# Design review: an antibody Fv against [Ribosomal protein bS18]-alanine N-acetyltransferase

The target is [Ribosomal protein bS18]-alanine N-acetyltransferase from unclassified Lachnospiraceae.

Target sequence: MSRTRKMTSEDLSQVVKLEKETFSQPWSEKGFEEALLREENCFIVIEDTEIYGYCGYYKVLDEAEVMNVCIRKDSRNRGLGRIMMEALIKEARDAKVSNMILEVRVSNASAIHLYEKLGFVSLGIRKDFYEMPREDAVIMQYLL

Starting design, each chain numbered sequentially: VH: EVQLVESGGGLVQPGGSLRLSCAASGFTSLYYAYHWVRQAPGKGLEWVGWILDGLGITDYADSVKGRFTISADTSKNTAYLQMNSLRAEDTAVYYCARPQYGLDYWGQGTLVTVSS VL: DIQMTQSPSSLSASVGDRVTITCRASQDVSSLLAWYQQKPGKAPKLLIYSASSLQSGVPSRFSGSGSGTDFTLTISSLQPEDFATYYCQQFLNSPLTFGQGTKVEIK

Predicted starting complex, target first:
């Protein structure tokens, strides 16, 4: 039913709409286009008849920074985030990534719980990382 | 085996400076996160601050902000706590610790005494 | 700052007793709560992470429970080597505050 696959430029109209609905400082379509052009980056979508969510990472050497984790509001709490993140971790492992780092709002308990269940560990707090509203981030790491 | 070894503690006068080191071994991660925690004689644990080496992220407790600086040398797997403008209330055993869901590895601590 | 308040501040118990220590956070800390044991003259030792997960090498008589603001460390059958001071720490908001400690004495 729902499945994951690599994001393509044809996905970007849907992805940009979700990004704007989800984040206070959304990426532009051009931002996604530029990210997709870099072979070391990995972006995936989770879909059925339409795109329910997306996520990705930037890779520098053997380290990955997880970016833009998003599930459509009406599709949350159905395990799609777990499936999507498991696929991203698999892609990172296949690409010989040694660790993955992410930031998450301290108020986002559901995302923190998801990441804990996946095996991410909390390293510490980055003060005032987010804007609108201003908020600390939990920094979490997955070792592959 | 994982080890953290603190060094650099000693006796220092108020207003003085001291630099502590935390040497890590047995880790293979490219990102090293180090926390500093102190404990005044007969008192509880107080978080001092942390660094995520590789990304240069730091934060500090208000009680030390502006006086203490945490840094790291990636090539030596070593973190440092530079303590300036020391006060009597900074007298404590200083621990470094690695964070993986809480602080799962700790050094043995190094004593800093601030006294005239 | 999130204040972490432990109860009791100290207790005495006999070998074999069930001991319960509580930790209350002034704000919701989700499950990002750790428990430590510290013996005199030694560094703290992690017992429980993520509120309820037992650290490797820690005896199974130790357990943790709770989420949000109310957390409990339980020692199911107290042993002589469990004489120590116990601390909780929240790991959600900077500064990463500890509770004031609970001293456990063996009768």
């Amino acid at each position: 039913m729902s499945r994951t696959r690599k994001m393509t430029s044809e996905d970007l109209s849907q992805v940009v709409k979700l990004e704007k609905e989800t984040f206070s400082q959304p990426w532009s379509e051009k931002g996604f286009e530029e990210a997709l052009l870099r072979e070391e980056n990995c972006f995936i979508v989770i879909e059925d008849t339409e795109i329910y969510g997306y996520c990705g990472y930037y890779k520098v050497l053997d380290e990955a920074e997880v970016m833009n984790v998003c599930i459509r509001k009406d599709s949350r709490n159905r395990g799609l985030g777990r499936i999507m993140m498991e696929a991203l971790i698999k892609e990172a492992r296949d690409a010989k990534v040694s660790n993955m780092i992410l930031e998450v709002r301290v108020s986002n308990a559901s995302a923190i719980h998801l990441y804990e269940k996946l095996g991410f560990v909390s390293l510490g707090i980055r003060k005032d990382f987010y804007e609108m509203p201003r908020e600390d981030a939990v920094i979490m790491q997955y070792l592959l | 085996e994982v080890q953290l070894v603190e060094s650099g503690g000693g006796l220092v006068q108020p207003g003085g400076s001291l630099r502590l080191s935390c040497a890590a071994s047995g880790f293979t991660s490219l990102y090293y996160a180090y926390h500093w925690v102190r404990q005044a004689p007969g008192k509880g644990l107080e978080w001092v601050g942390w660094i995520l080496d590789g990304l240069g992220i730091t934060d500090y407790a208000d009680s030390v902000k502006g006086r203490f600086t945490i840094s790291a040398d990636t090539s030596k797997n070593t973190a440092y706590l530079q303590m300036n403008s020391l006060r009597a209330e900074d007298t404590a055993v200083y621990y470094c610790a690695r964070p993986q869901y809480g602080l799962d590895y700790w050094g043995q601590g190094t004593l800093v005494t601030v006294s005239s | 700052d999130i204040q972490m308040t432990q109860s009791p501040s100290s207790l005495s118990a006999s070998v074999g007793d069930r001991v319960t220590i509580t930790c209350r956070a002034s704000q919701d800390v989700s499950s990002l709560l750790a428990w430590y044991q510290q013996k005199p003259g030694k560094a703290p030792k992690l017992l429980i992470y993520s509120a309820s997960s037992l650290q490797s090498g820690v005896p199974s008589r130790f357990s943790g429970s709770g989420s949000g603001t109310d957390f409990t460390l339980t020692i199911s059958s107290l042993q002589p080597e469990d004489f120590a001071t116990y601390y909780c720490q929240q790991f959600l908001n900077s500064p990463l505050t500890f509770g004031q400690g609970t001293k456990v004495e063996i009768k």

Every structure described here, and every gain, loss or tie in binding, was calculated rather than measured.

## 1. Heavy-chain D to P at position 59

Incorporating D to P at position 59 of the heavy chain was predicted to reduce affinity, and by a wide margin. D59 sits in CDR-H2, where it packed against the target's K127. With P59, the model no longer placed the antibody reliably on the target, so there are no new contacts to compare. A likely reason is charge: D59 is negative and K127 positive, a pairing that proline cannot offer. The starting design remained the running best.

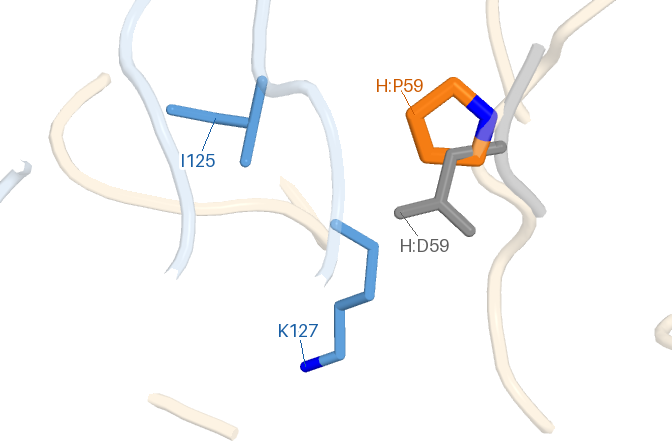
Close-up of heavy-chain D59P laid onto the earlier design's pose, with the old side chain in gray, the new one in orange and the target's I125 and K127 in blue. These views use one predicted model apiece and draw its polar contacts as dashes; the text goes by what most predictions agree on, which may be fewer bonds.

## 2. Heavy-chain P to V at position 99

It is P to V at position 99 of the heavy chain whose consequences are reported here: binding was predicted to improve. The residue lies in CDR-H3, and both P99 and V99 packed on the target's L123, a nonpolar side chain meeting a nonpolar side chain in each case. The differences appeared elsewhere. Heavy-chain L30 gained a backbone hydrogen bond to E63, heavy-chain Q100 packed on L143, and light-chain L32 reached E116, while heavy-chain Y31 let go of N99. These shifts may have contributed, but the contact at position 99 itself does not explain the gain. V99 was carried forward in the new running best.

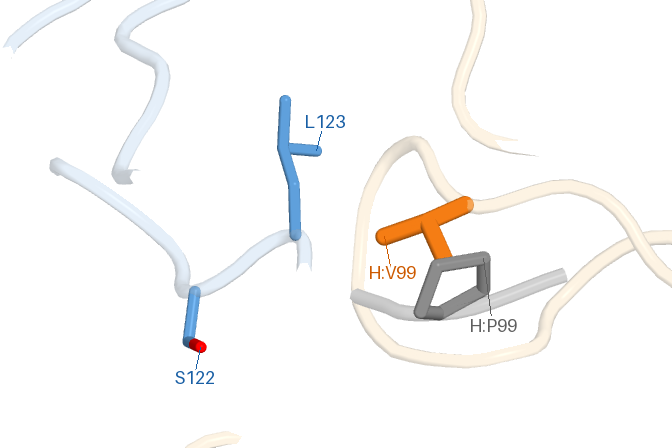
Close-up of heavy-chain P99V with the target's S122 and L123.

## 3. Light-chain L to F at position 96

Against the target, the variant with L to F at position 96 of the light chain was predicted to perform far worse than the running best. L96 is in CDR-L3 and had only a slight contact with the target's G124 and I125. Once it became F96, the model gave no dependable placement of the antibody, so the fate of those contacts is unknown. Phenylalanine is as nonpolar as leucine but larger, which suggests that size, not polarity, was the difficulty. The mutation was dropped and L96 stayed.

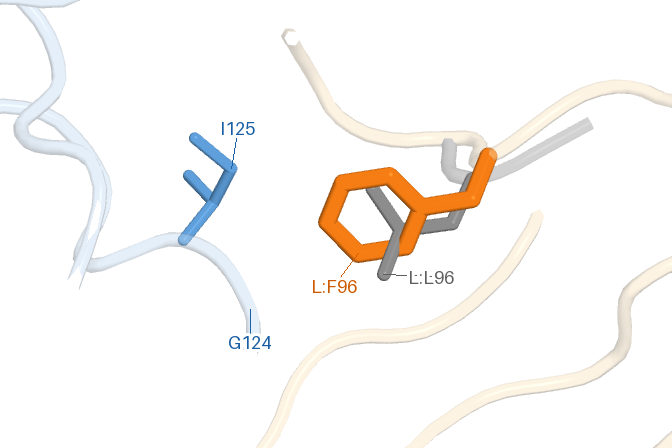
Close-up of light-chain L96F with the target's G124 and I125.

## 4. Heavy-chain L to R at position 30

Binding to the target under L to R at position 30 of the heavy chain was predicted to be preserved, at about the level of the running best. In CDR-H1, L30 packed on the target's E63 and also hydrogen-bonded to it through its own backbone. R30 did both as well. Arginine's positive charge might have been expected to help beside a negative glutamate, but no additional contact with E63 appeared. The unchanged contacts fit the unchanged result. The running best kept L30.

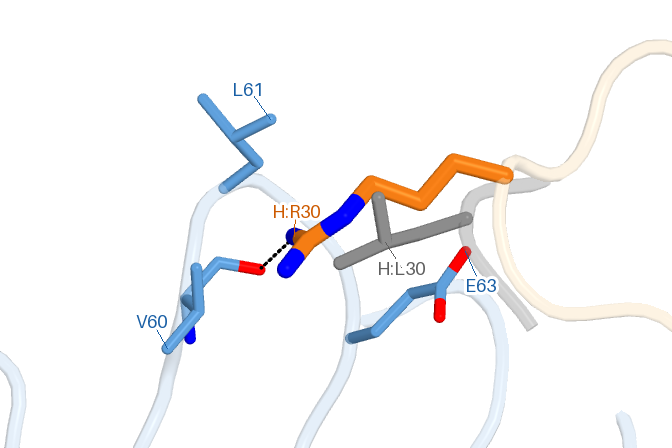
Close-up of heavy-chain L30R with the target's V60, L61 and E63.

## 5. Light-chain S to T at position 94

Note on S to T at position 94 of the light chain: predicted binding went down, and steeply. S94, in CDR-L3, packed on the target's I125. For T94 the model found no trustworthy arrangement of the complex, leaving nothing to compare at the interface. The two residues share a hydroxyl group, and threonine is only slightly larger, so a shortage of room is a reasonable guess but no more than that. The running best was left as it was, with S94 in place.

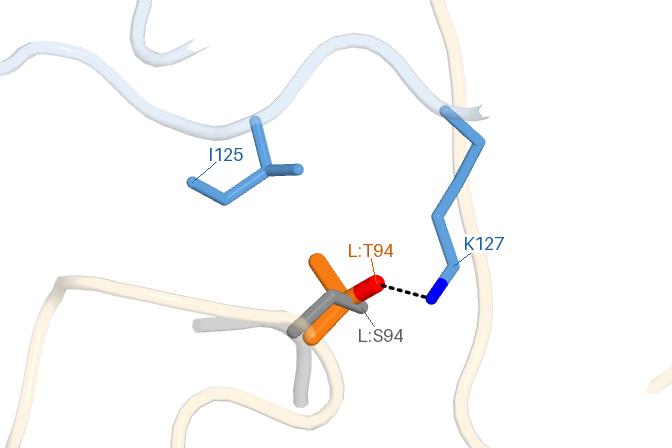
Close-up of light-chain S94T with the target's I125 and K127.

## 6. Heavy-chain Q to E at position 100

Heavy-chain Q to E at position 100 vs. the running best: predicted to be stronger. This CDR-H3 residue packed on the target's L143 both before and after the change. Elsewhere, light-chain L32 gained a backbone hydrogen bond to E116, while heavy-chain Y101 lost its packing on V121. The mutation exchanged a neutral side chain for a negative one of similar size, yet no contact shows that charge being answered by the target. The contacts therefore leave the gain unexplained. E100 joined V99 in the new running best.

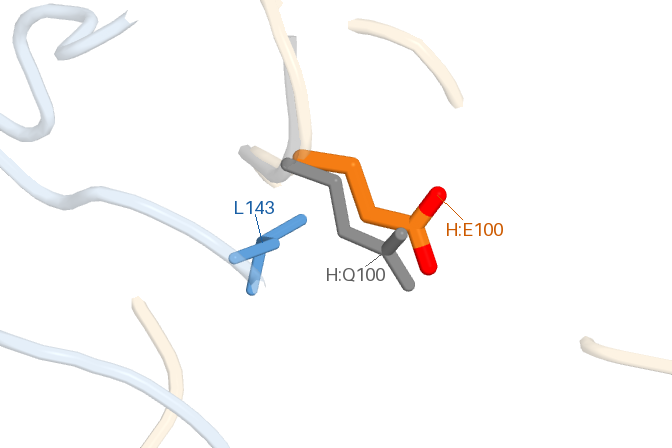
Close-up of heavy-chain Q100E with the target's L143.

## 7. Heavy-chain Y to P at 32, G to N at 54 and V to P at 99, with light-chain S to L at 30

Incorporating these four mutations together was predicted to boost affinity. Heavy-chain positions 32, in CDR-H1, and 54, in CDR-H2, had no steady contact with the target before or after. At position 99 the change restored the starting design's proline, which still packed on L123.

The clearest local change was in CDR-L1. Light-chain S30 had hydrogen-bonded to the target's E116; L30 packed on A109 and I112 instead. A nonpolar leucine suits those nonpolar neighbors, which may have helped. There were losses too: heavy-chain A33 left L123, heavy-chain L52 left I139, and light-chain L32 gave up its backbone hydrogen bond to E116. Because the mutations were made together, none can be credited alone. All four were carried forward in the new running best.

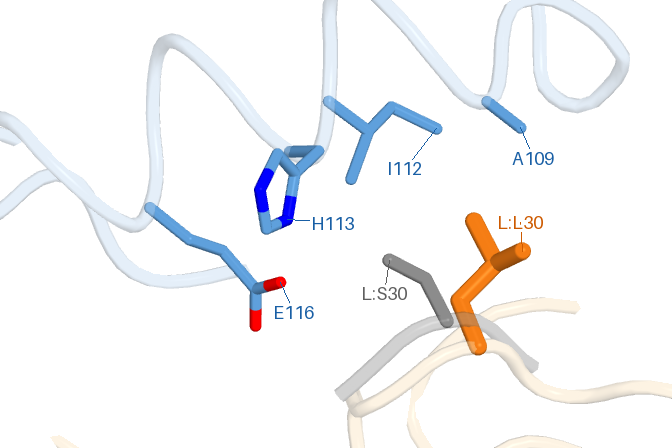
Close-up of light-chain S30L with the target's A109, I112, H113 and E116.

## 8. Light-chain N to W at position 93

It is N to W at position 93 of the light chain whose consequences are reported here: binding was predicted to hold, level with the running best. N93, in CDR-L3, had only grazed the target's V106 and I125, whereas W93 packed firmly on V106. Its neighbors gained as well, with light-chain F91 packing on L123 and G124 and light-chain L92 on V138. Against that, heavy-chain I57 lost I139. The large aromatic side chain found a nonpolar partner, but the added contact brought no predicted advantage, perhaps because it was offset elsewhere. N93 was retained.

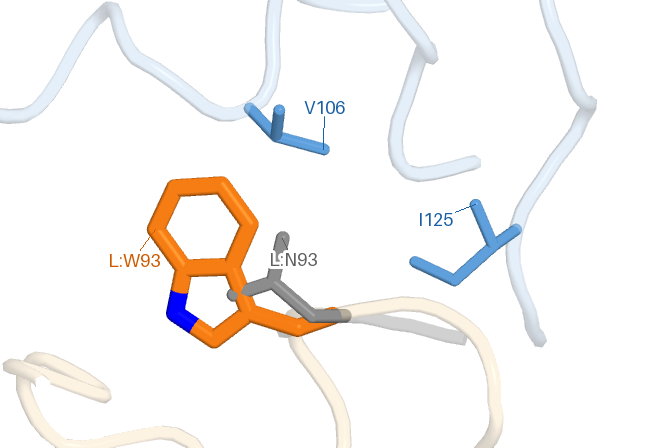
Close-up of light-chain N93W with the target's V106 and I125.

## 9. Heavy-chain D to Y at position 59

Against the target, the variant with D to Y at position 59 of the heavy chain was predicted to perform far worse than the running best. D59 still packed on the target's K127 in the running best. Y59, like P59 earlier, left the model without a reliable placement of the antibody. Proline and tyrosine differ greatly in size and shape, but both lack aspartate's negative charge. That shared loss, opposite a positive lysine, is the simplest inference covering both results. D59 stayed.

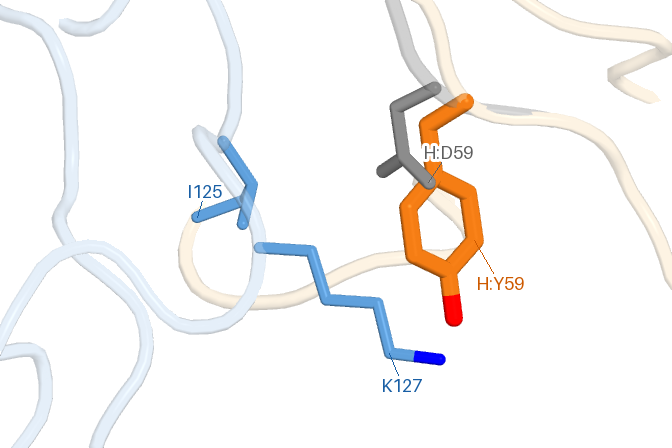
Close-up of heavy-chain D59Y with the target's I125 and K127.

## 10. Heavy-chain Y to H at 31 and P to M at 99, with light-chain F to H at 91 and S to N at 94

Binding to the target under this group of four was predicted to be severely impaired. In CDR-H1, H31 kept a hydrogen bond to E63 and packing on it, but lost Y31's contact with I101. In CDR-H3, M99 held L123 and added S122.

In CDR-L3, F91 had packed on S122 and hydrogen-bonded to it through its backbone; H91 made only faint contact with S122 and I125. N94 still packed on I125 and added a side-chain hydrogen bond to that residue's backbone. Farther off, heavy-chain A33 gained L123 and heavy-chain L52 gained I139, while heavy-chain I57 lost I139, heavy-chain E100 lost L143 and light-chain L32 lost I112.

The weakened hold at light-chain 91 may have contributed, but the group cannot be separated. None of it was kept.

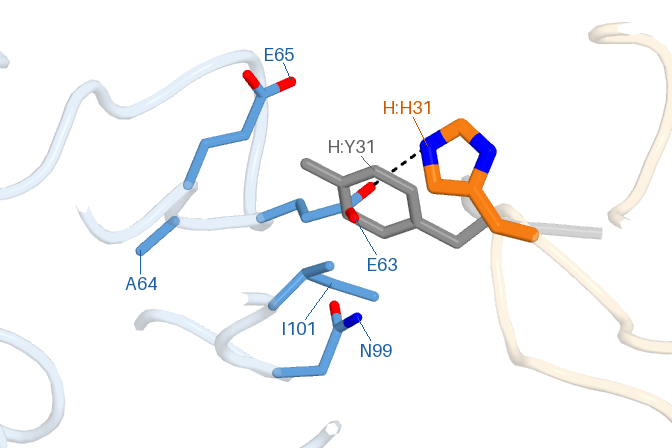
Close-up of heavy-chain Y31H with the target's E63, A64, E65, N99 and I101.

## 11. Heavy-chain S to D at position 29

Note on S to D at position 29 of the heavy chain: predicted binding stayed put. S29, in CDR-H1, hydrogen-bonded to the target's E63, while D29 had only a marginal contact with it. Aspartate and glutamate are both negative, so a weaker association is unsurprising. The lack of a predicted penalty suggests that this hydrogen bond mattered little to the whole. The running best kept S29.

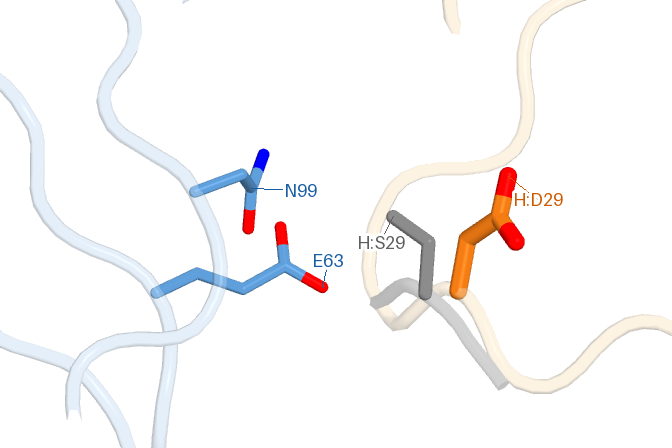
Close-up of heavy-chain S29D with the target's E63 and N99.

## 12. Light-chain L to F at position 32

Light-chain L to F at position 32 vs. the running best: predicted to be much weaker. L32, in CDR-L1, packed on the target's I112, E116 and S122. F32 kept all three and added M140, while light-chain L92 lost V106. By contacts alone, so large a drop is hard to account for. Phenylalanine's greater bulk may have strained the fit, though the model does not show this directly. L32 was retained.

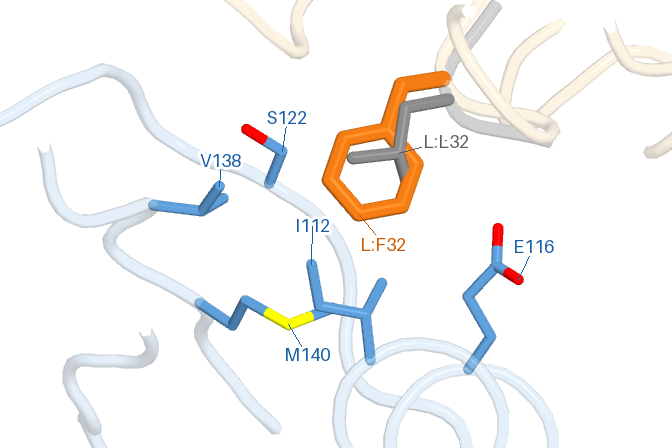
Close-up of light-chain L32F with the target's I112, E116, S122, V138 and M140.

## 13. Light-chain S to E at position 31

Incorporating S to E at position 31 of the light chain was predicted not to alter affinity appreciably. S31, in CDR-L1, made only a passing contact with the target's E116. E31 put a second negative charge near that glutamate, which would ordinarily be unfavorable. No predicted cost followed, perhaps because the position contributed so little to begin with. S31 stayed in the running best.

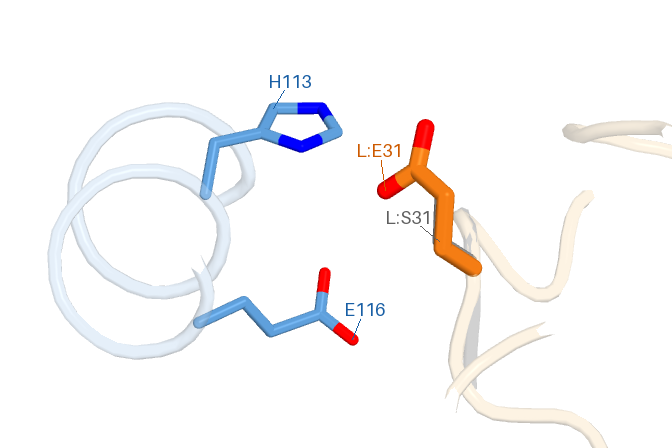
Close-up of light-chain S31E with the target's H113 and E116.

## 14. Heavy-chain L to I at position 30

It is L to I at position 30 of the heavy chain whose consequences are reported here: binding was predicted to hold, on par with the running best. L30 packed on the target's L61 and E63; I30 packed on V60 and E63. The backbone hydrogen bond to E63 survived. Leucine and isoleucine are both nonpolar and alike in size, so a near tie is easy to accept. The running best did not change.

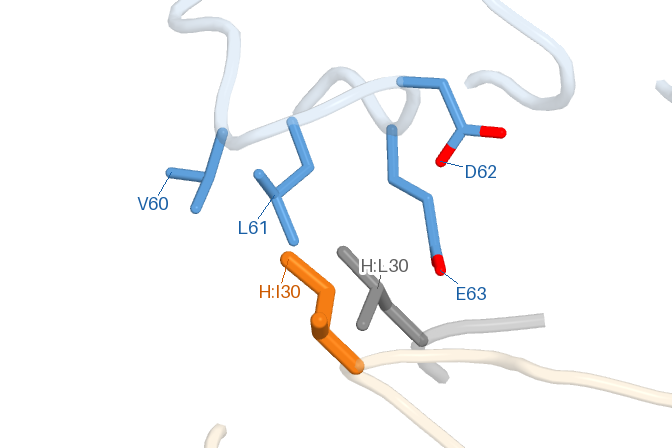
Close-up of heavy-chain L30I with the target's V60, L61, D62 and E63.

## The overall best and what this target wants

The best design overall was the one from the seventh trial, predicted to bind far better than the starting design. It differs from the start by heavy-chain Y32P, G54N and Q100E and light-chain S30L, with heavy-chain position 99 back to proline.

Final design: VH: EVQLVESGGGLVQPGGSLRLSCAASGFTSLYPAYHWVRQAPGKGLEWVGWILDNLGITDYADSVKGRFTISADTSKNTAYLQMNSLRAEDTAVYYCARPEYGLDYWGQGTLVTVSS VL: DIQMTQSPSSLSASVGDRVTITCRASQDVLSLLAWYQQKPGKAPKLLIYSASSLQSGVPSRFSGSGSGTDFTLTISSLQPEDFATYYCQQFLNSPLTFGQGTKVEIK

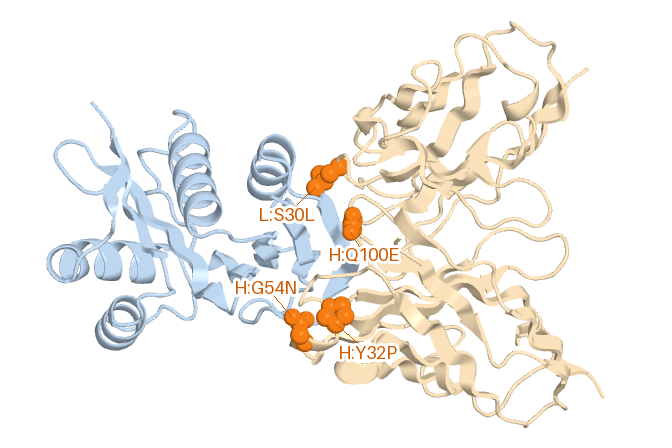
The whole final complex, with the target in pale blue, the binder in pale orange and the side chains that differ from the start as orange spheres.

The predictions favor a largely nonpolar surface laid against the target's strand from V121 to R126, with a negative charge at its edge. Heavy-chain W50 packed along that strand and hydrogen-bonded to the backbone of I125, and heavy-chain H35 did the same to the backbone of L123. Neither was varied, so keeping both is prudent but untested.

The firmest lesson is heavy-chain position 59: keep the aspartate facing K127, since both uncharged replacements were predicted to fail badly. In the light chain, the predictions favor leucine at 32 and 96 over phenylalanine, and serine at 94 over threonine. Extra bulk at these positions is best avoided, although size as the cause is an inference.

Nonpolar leucine at light-chain 30 suits A109 and I112, but its value was never separated from the mutations made with it. An aromatic residue at light-chain 91 also looks worth keeping, with the same reservation. At heavy-chain 100, glutamate was favored over glutamine for reasons the contacts do not reveal. At heavy-chain 99, valine did better than proline in the starting design, yet proline returned within a better group, so neither is a clear choice.

Heavy-chain 29 and 30 and light-chain 31 and 93 tolerated the changes tried, making them poor places to seek large gains but possible places to adjust other properties. New contacts alone are a weak guide: tryptophan at light-chain 93 and phenylalanine at light-chain 32 both added some, and neither was predicted to improve binding.